Researcher: A proline on one of the target's strands lies amid the site, with antibody aromatic rings against it. The target is a KTSC domain-containing protein from Sporomusaceae, and the binder is an antibody Fv.

Target sequence: MDKTQNNLKRFSNISYNPTTYVLVITFEDGSSHRHPGISQTTHDALISAPSPEQYYQEQLEKIYPFQKVVK

Starting antibody: VH: QVQLQESGPGLVKPSETLSLTCTVSGGSLRRYFWSWIRQPPGKGLEWIGYIFNFEITYYNPSLKSRVTISVDTAKNQFSLNLNSVTAADTAVYYCARLGLLWNSDSDYGDEGPVWGQGTPVTVSS VL: DIVMTQSPLSLPVTPGEPASMSCRSSQSLLDDGVPIDVDWYLQKPGQSPQLLIYLVSNRASGVSDRFSGSGSGTNFTLKISRVEAEDVGVYYCMQNTGYQATFGPGTKVDIK

How should I read the comparisons?

Modeller: Every effect on binding is estimated from computed structures, and none has been tested experimentally. Numbering is sequential along each chain. Antibody residues are marked heavy or light, and the rest belong to the target. That proline is P36, met at the start by heavy F33 and heavy W102.

Researcher: What happens with heavy F52->W in CDR-H2 and light G98->T in CDR-L3?

Modeller: The mutant underperforms the start in silico by a wide margin. Heavy F52 rested on target G37 and P65, and light G98 grazed P36. Both replacements are bulkier, so crowding is possible, but the mutant cannot be placed reliably enough to tell.

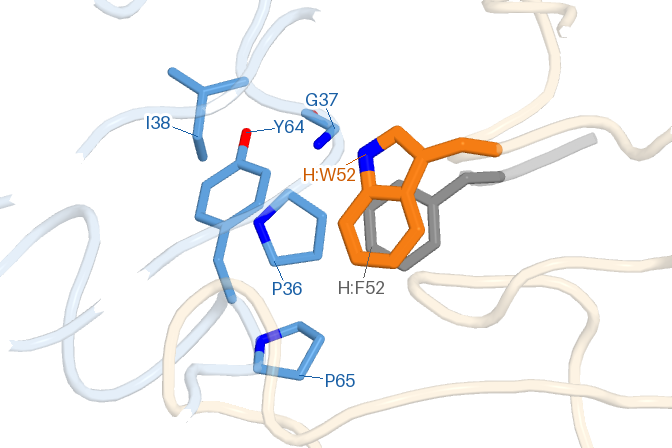
Heavy F52->W overlaid on the earlier pose near target G37 and P65, with the old side chain gray, the new one orange and target residues blue. The close-ups each come from a single predicted structure, whose polar contacts are dashed; the text goes by what most predictions agree on, which may be fewer bonds.

Researcher: And heavy L100->F with heavy L101->P, in CDR-H3?

Modeller: Computed binding goes up, making this the current lead. Heavy L100 lay against target P65, whereas phenylalanine also reaches P36, F66 and Q67. Heavy 101, previously without a steady contact, now meets Q67 and forms a backbone hydrogen bond with F66. The ring plausibly covers more nonpolar surface while proline stiffens the loop, though their contributions cannot be separated.

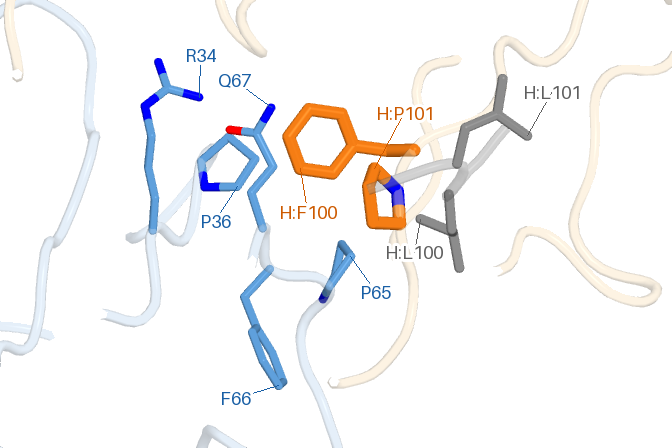
Heavy L100->F and L101->P beside target P36, P65, F66 and Q67.

Researcher: What about heavy P101->E with light Y99->D in CDR-L3?

Modeller: The predicted effect is strongly negative. Heavy 101 loses its contacts with target F66 and Q67. Light Y99 covered T20 and V22, but aspartate only brushes T20. A short, charged side chain is probably a poor substitute for a ring against these small, uncharged residues.

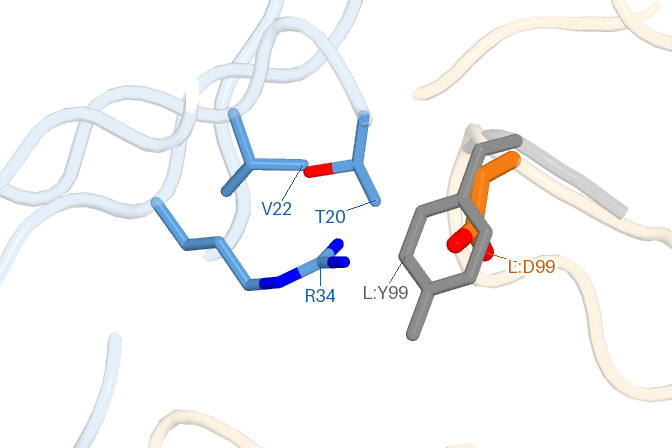
Light Y99->D near target T20 and V22.

Researcher: Suppose we take heavy Y58->V in CDR-H2, heavy P101->V and light T97->L in CDR-L3?

Modeller: The modelled interface deteriorates sharply. Heavy Y58 hydrogen-bonded to the target T20 backbone and lay against T20 and Y21, while valine scarcely reaches Y21. Heavy 101 disengages, and light D32 loses its salt bridge to R34. Light 97 keeps its hydrogen bond to R34, which uses its backbone. The losses are too scattered to blame one change.

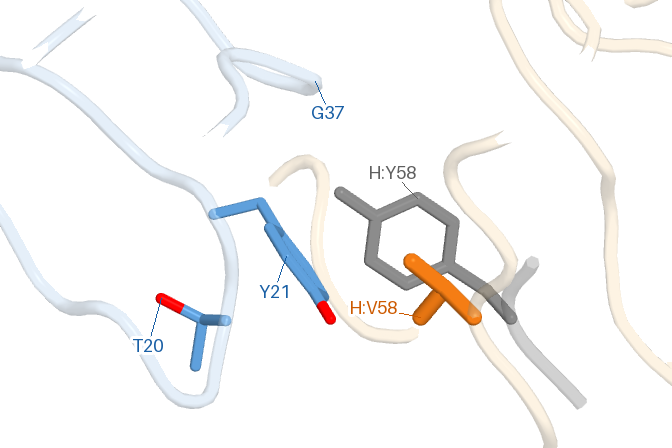
Heavy Y58->V near target T20 and Y21.

Researcher: And heavy Y58->I with light T97->Y?

Modeller: Computed binding falls steeply. Isoleucine lacks the hydroxyl for bonding to target T20, and tyrosine adds bulk beside R34. No dependable arrangement of the complex emerges, however, so the cause remains uncertain.

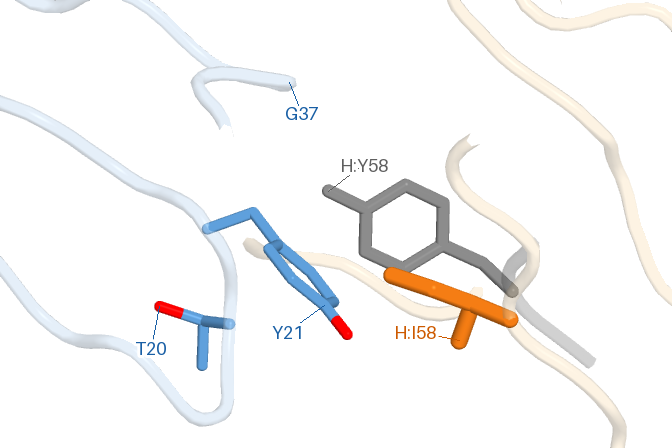
Heavy Y58->I beside target T20, Y21 and G37.

Researcher: How does heavy I56->V in CDR-H2 fare with heavy W102->R in CDR-H3?

Modeller: It underperforms the current lead in silico. Valine keeps target Y21 and G37 but lets go of S39. Heavy W102 lay on I63 and P65, whereas arginine merely skims F66. I suspect a flexible, charged side chain cannot replace the broad indole on this nonpolar patch.

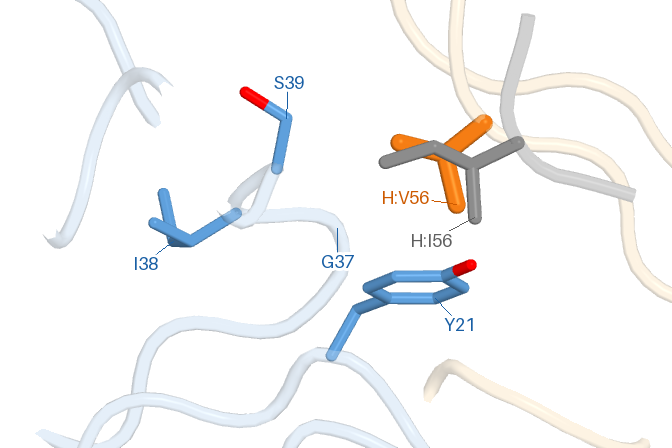
Heavy I56->V near target Y21, G37 and S39.

Researcher: What if heavy F52->M, I56->V and Y58->M come together?

Modeller: The modelled interface improves, and the current lead takes on all three. Heavy 52 trades target Y64 and P65 for P36 while keeping G37. Valine retains Y21, G37 and S39, and heavy M58 holds Y21 but gives up T20. Meanwhile heavy N53 meets Y64 and bonds to the G37 backbone, and heavy N103 pairs backbones with F66. Slimmer side chains may let the loops settle differently, but the gain belongs to the set.

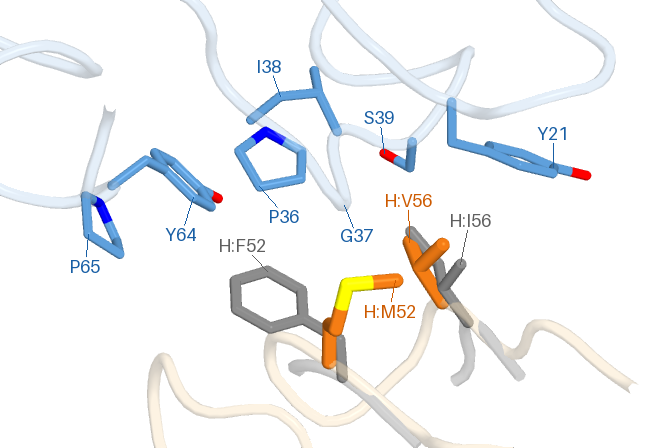
Heavy I56->V and F52->M around target Y21, P36, G37 and S39.

Researcher: From there, what do heavy M52->F, M58->L and W102->Y do?

Modeller: Computed binding goes down. Heavy 52 and 58 keep their partners, but where tryptophan spanned target P36, P65 and F66, tyrosine makes only glancing contact with F66. The backbone bond from heavy N103 also disappears. The smaller ring at heavy 102 is the likeliest explanation.

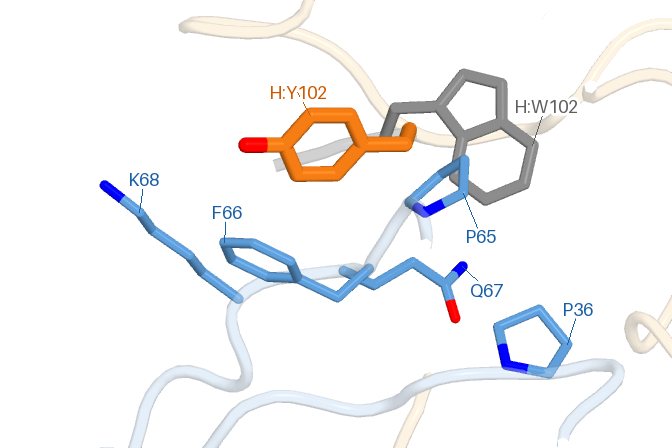
Heavy W102->Y beside target P36, P65 and F66.

Researcher: And heavy R30->M in CDR-H1 with heavy P101->N?

Modeller: The predicted effect is about neutral, so the current lead stays. Either residue at heavy 30 only grazes target I63. Asparagine gives up the proline's contact with Q67, suggesting that this contact is dispensable here.

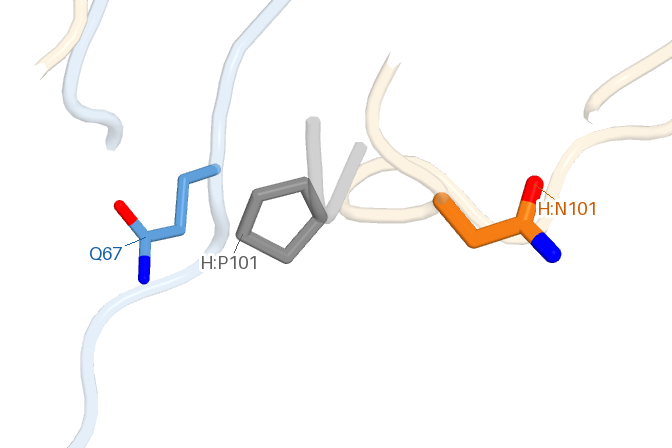
Heavy P101->N near target Q67.

Researcher: What about heavy M52->Y, E55->L and V56->T, all in CDR-H2?

Modeller: This mutant heavily underperforms in silico. Heavy M52 and V56 covered target Y21, P36, G37 and S39 between them, while heavy E55 was marginal at S39. Adding hydroxyls to those packing positions could be costly, but without a trustworthy pose that is conjecture.

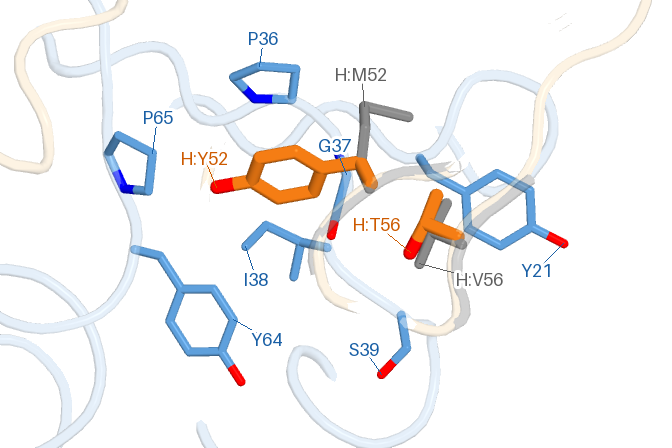
Heavy V56->T and M52->Y overlaid on the earlier pose near target Y21, P36, G37 and S39.

Researcher: How about heavy R31->N in CDR-H1 with light Y99->N?

Modeller: The modelled interface deteriorates badly. Heavy R31 hydrogen-bonded to the backbone of target K62 and I63; the shorter asparagine keeps only the packing against P65. Light 99 retains T20 but loses V22, as it did with aspartate. Both changes sacrifice reach, and either could matter.

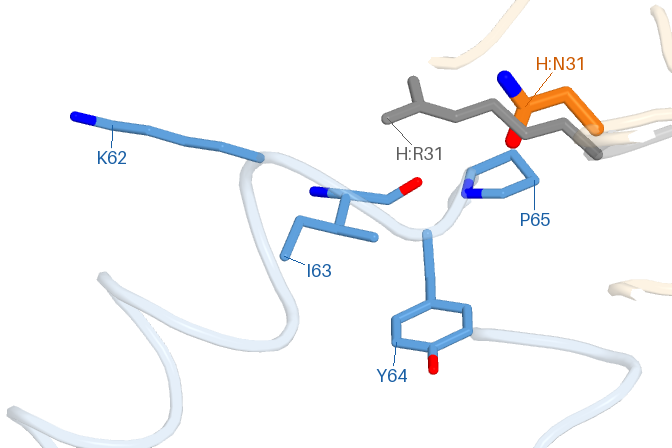
Heavy R31->N beside target K62, I63 and P65.

Researcher: And heavy R31->Y, M52->F and P101->L?

Modeller: Computed binding is essentially unchanged, and the current lead stands. Tyrosine swaps the arginine's hydrogen bonds for packing on target I63 and Y64. Phenylalanine leaves P36 for Y64 and P65, and leucine moves from Q67 to P65 and F66. New nonpolar contacts may offset the lost ones, so the arginine's bonds appear replaceable.

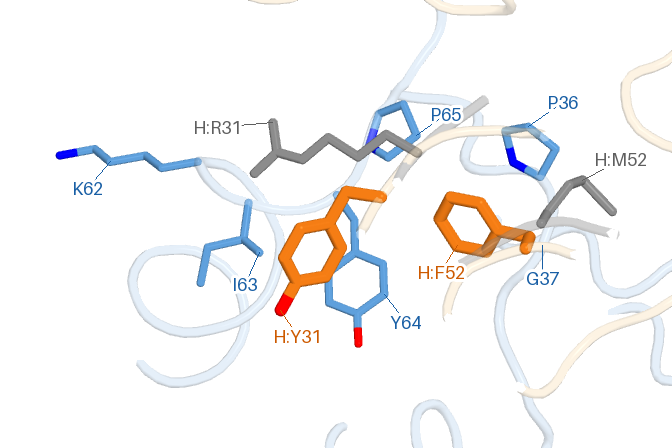
Heavy M52->F and R31->Y around target I63, Y64 and P65.

Researcher: What if heavy M52->F and P101->L come with heavy M58->Y instead?

Modeller: The predicted effect is large and negative. Tyrosine adds hydrogen bonds to the target T20 and G37 backbone, yet heavy N53 loses G37 and Y64. Phenylalanine shifts from P36 to P65, and leucine only skims F66 and Q67. This mutant differs from the previous one at both heavy 31 and 58, and tyrosine at heavy 58 served in earlier leads, so its fit may depend on its surroundings.

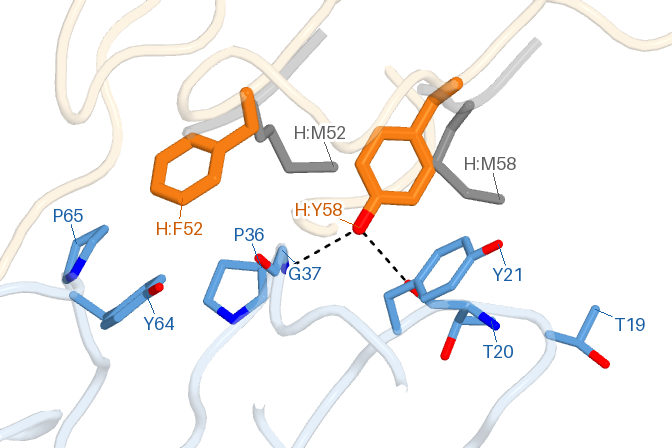
Heavy M58->Y and M52->F near target T20, Y21, G37 and P65.

Researcher: What follows from heavy S104->A in CDR-H3 and light Y99->L?

Modeller: In silico, the mutant underperforms. Heavy 104 loses only a faint contact with target K68. Leucine at light 99 keeps T20 but misses V22, despite being hydrophobic. That suggests the position needs the tyrosine's reach or flat shape as well as nonpolar character.

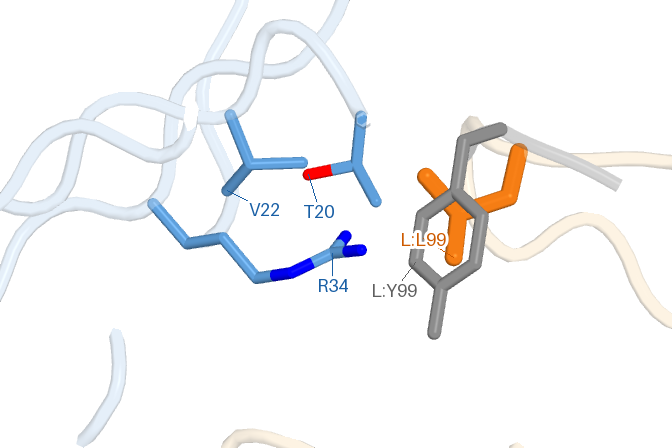
Light Y99->L beside target T20 and V22.

Researcher: And heavy M52->F with heavy N103->Q in CDR-H3?

Modeller: Computed binding drops. Glutamine preserves the backbone bond to target F66, but its packing moves from F66 to K68. Phenylalanine again leaves P36 for Y64 and P65, and heavy N53 exchanges its bond to G37 for one to Y64. With gains alongside the losses, the contacts do not clearly explain the decline.

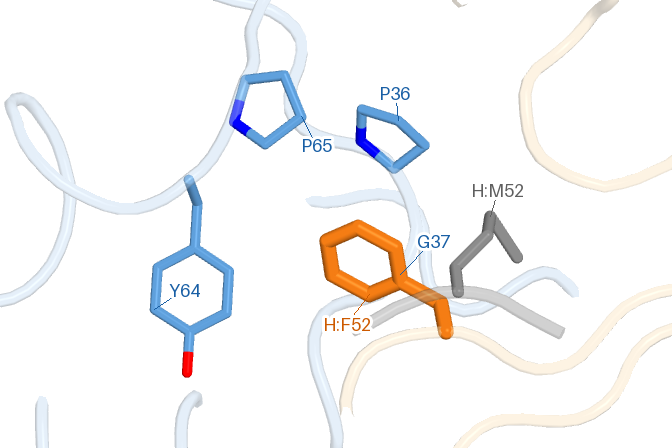
Heavy M52->F near target P36, G37, Y64 and P65.

Researcher: What about heavy Y32->P in CDR-H1 with heavy Y108->T in CDR-H3?

Modeller: The mutant outperforms the current lead in silico and replaces it. Neither tyrosine had a steady target contact. Proline now rests against target P65 as heavy R31 leaves it, and heavy N103 gains K68. The compact ring may suit its proline partner. Threonine stays clear of the target, though an indirect effect on the loop is possible.

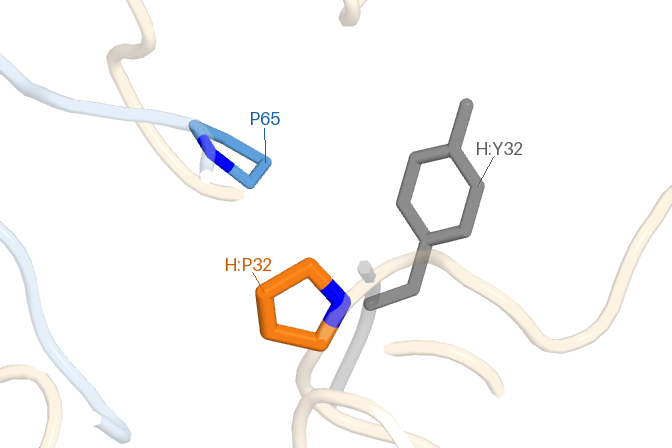
Heavy Y32->P beside target P65.

Researcher: Which design comes out best overall?

Modeller: That one, with predicted binding far above the start and a confidently modelled interface. It carries heavy Y32->P, F52->M, I56->V, Y58->M, L100->F, L101->P and Y108->T, with the light chain unchanged.

Final antibody: VH: QVQLQESGPGLVKPSETLSLTCTVSGGSLRRPFWSWIRQPPGKGLEWIGYIMNFEVTMYNPSLKSRVTISVDTAKNQFSLNLNSVTAADTAVYYCARLGFPWNSDSDTGDEGPVWGQGTPVTVSS VL: DIVMTQSPLSLPVTPGEPASMSCRSSQSLLDDGVPIDVDWYLQKPGQSPQLLIYLVSNRASGVSDRFSGSGSGTNFTLKISRVEAEDVGVYYCMQNTGYQATFGPGTKVDIK

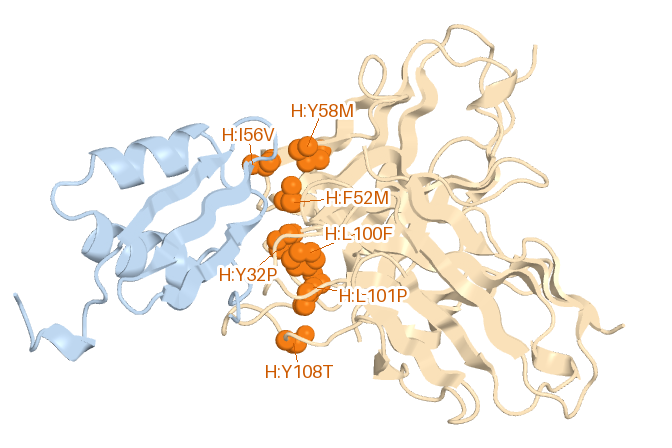
The whole final complex, with the target pale blue, the antibody pale orange and side chains that differ from the start as orange spheres.

Researcher: So what does this target want from a binder?

Modeller: The predictions favor nonpolar cover over target P36, P65 and F66, shared among phenylalanines at heavy 33 and 100, tryptophan at heavy 102 and proline at heavy 32. Along Y21, G37 and S39, they favor the slim combination of heavy M52, V56 and M58. Hydrogen bonds surround this packing: heavy N53 and N103 engage the G37 and F66 backbone, while the light backbone meets R34, Q67 and V70. Light 99 fares best as tyrosine, against T20.

They argue against shrinking light 99, replacing heavy W102, enlarging heavy 52 to tyrosine or tryptophan, or putting valine or isoleucine at heavy 58. Heavy 30 and 101 look more tolerant in some combinations. Since every mutant combines changes, these preferences for individual positions remain inferences.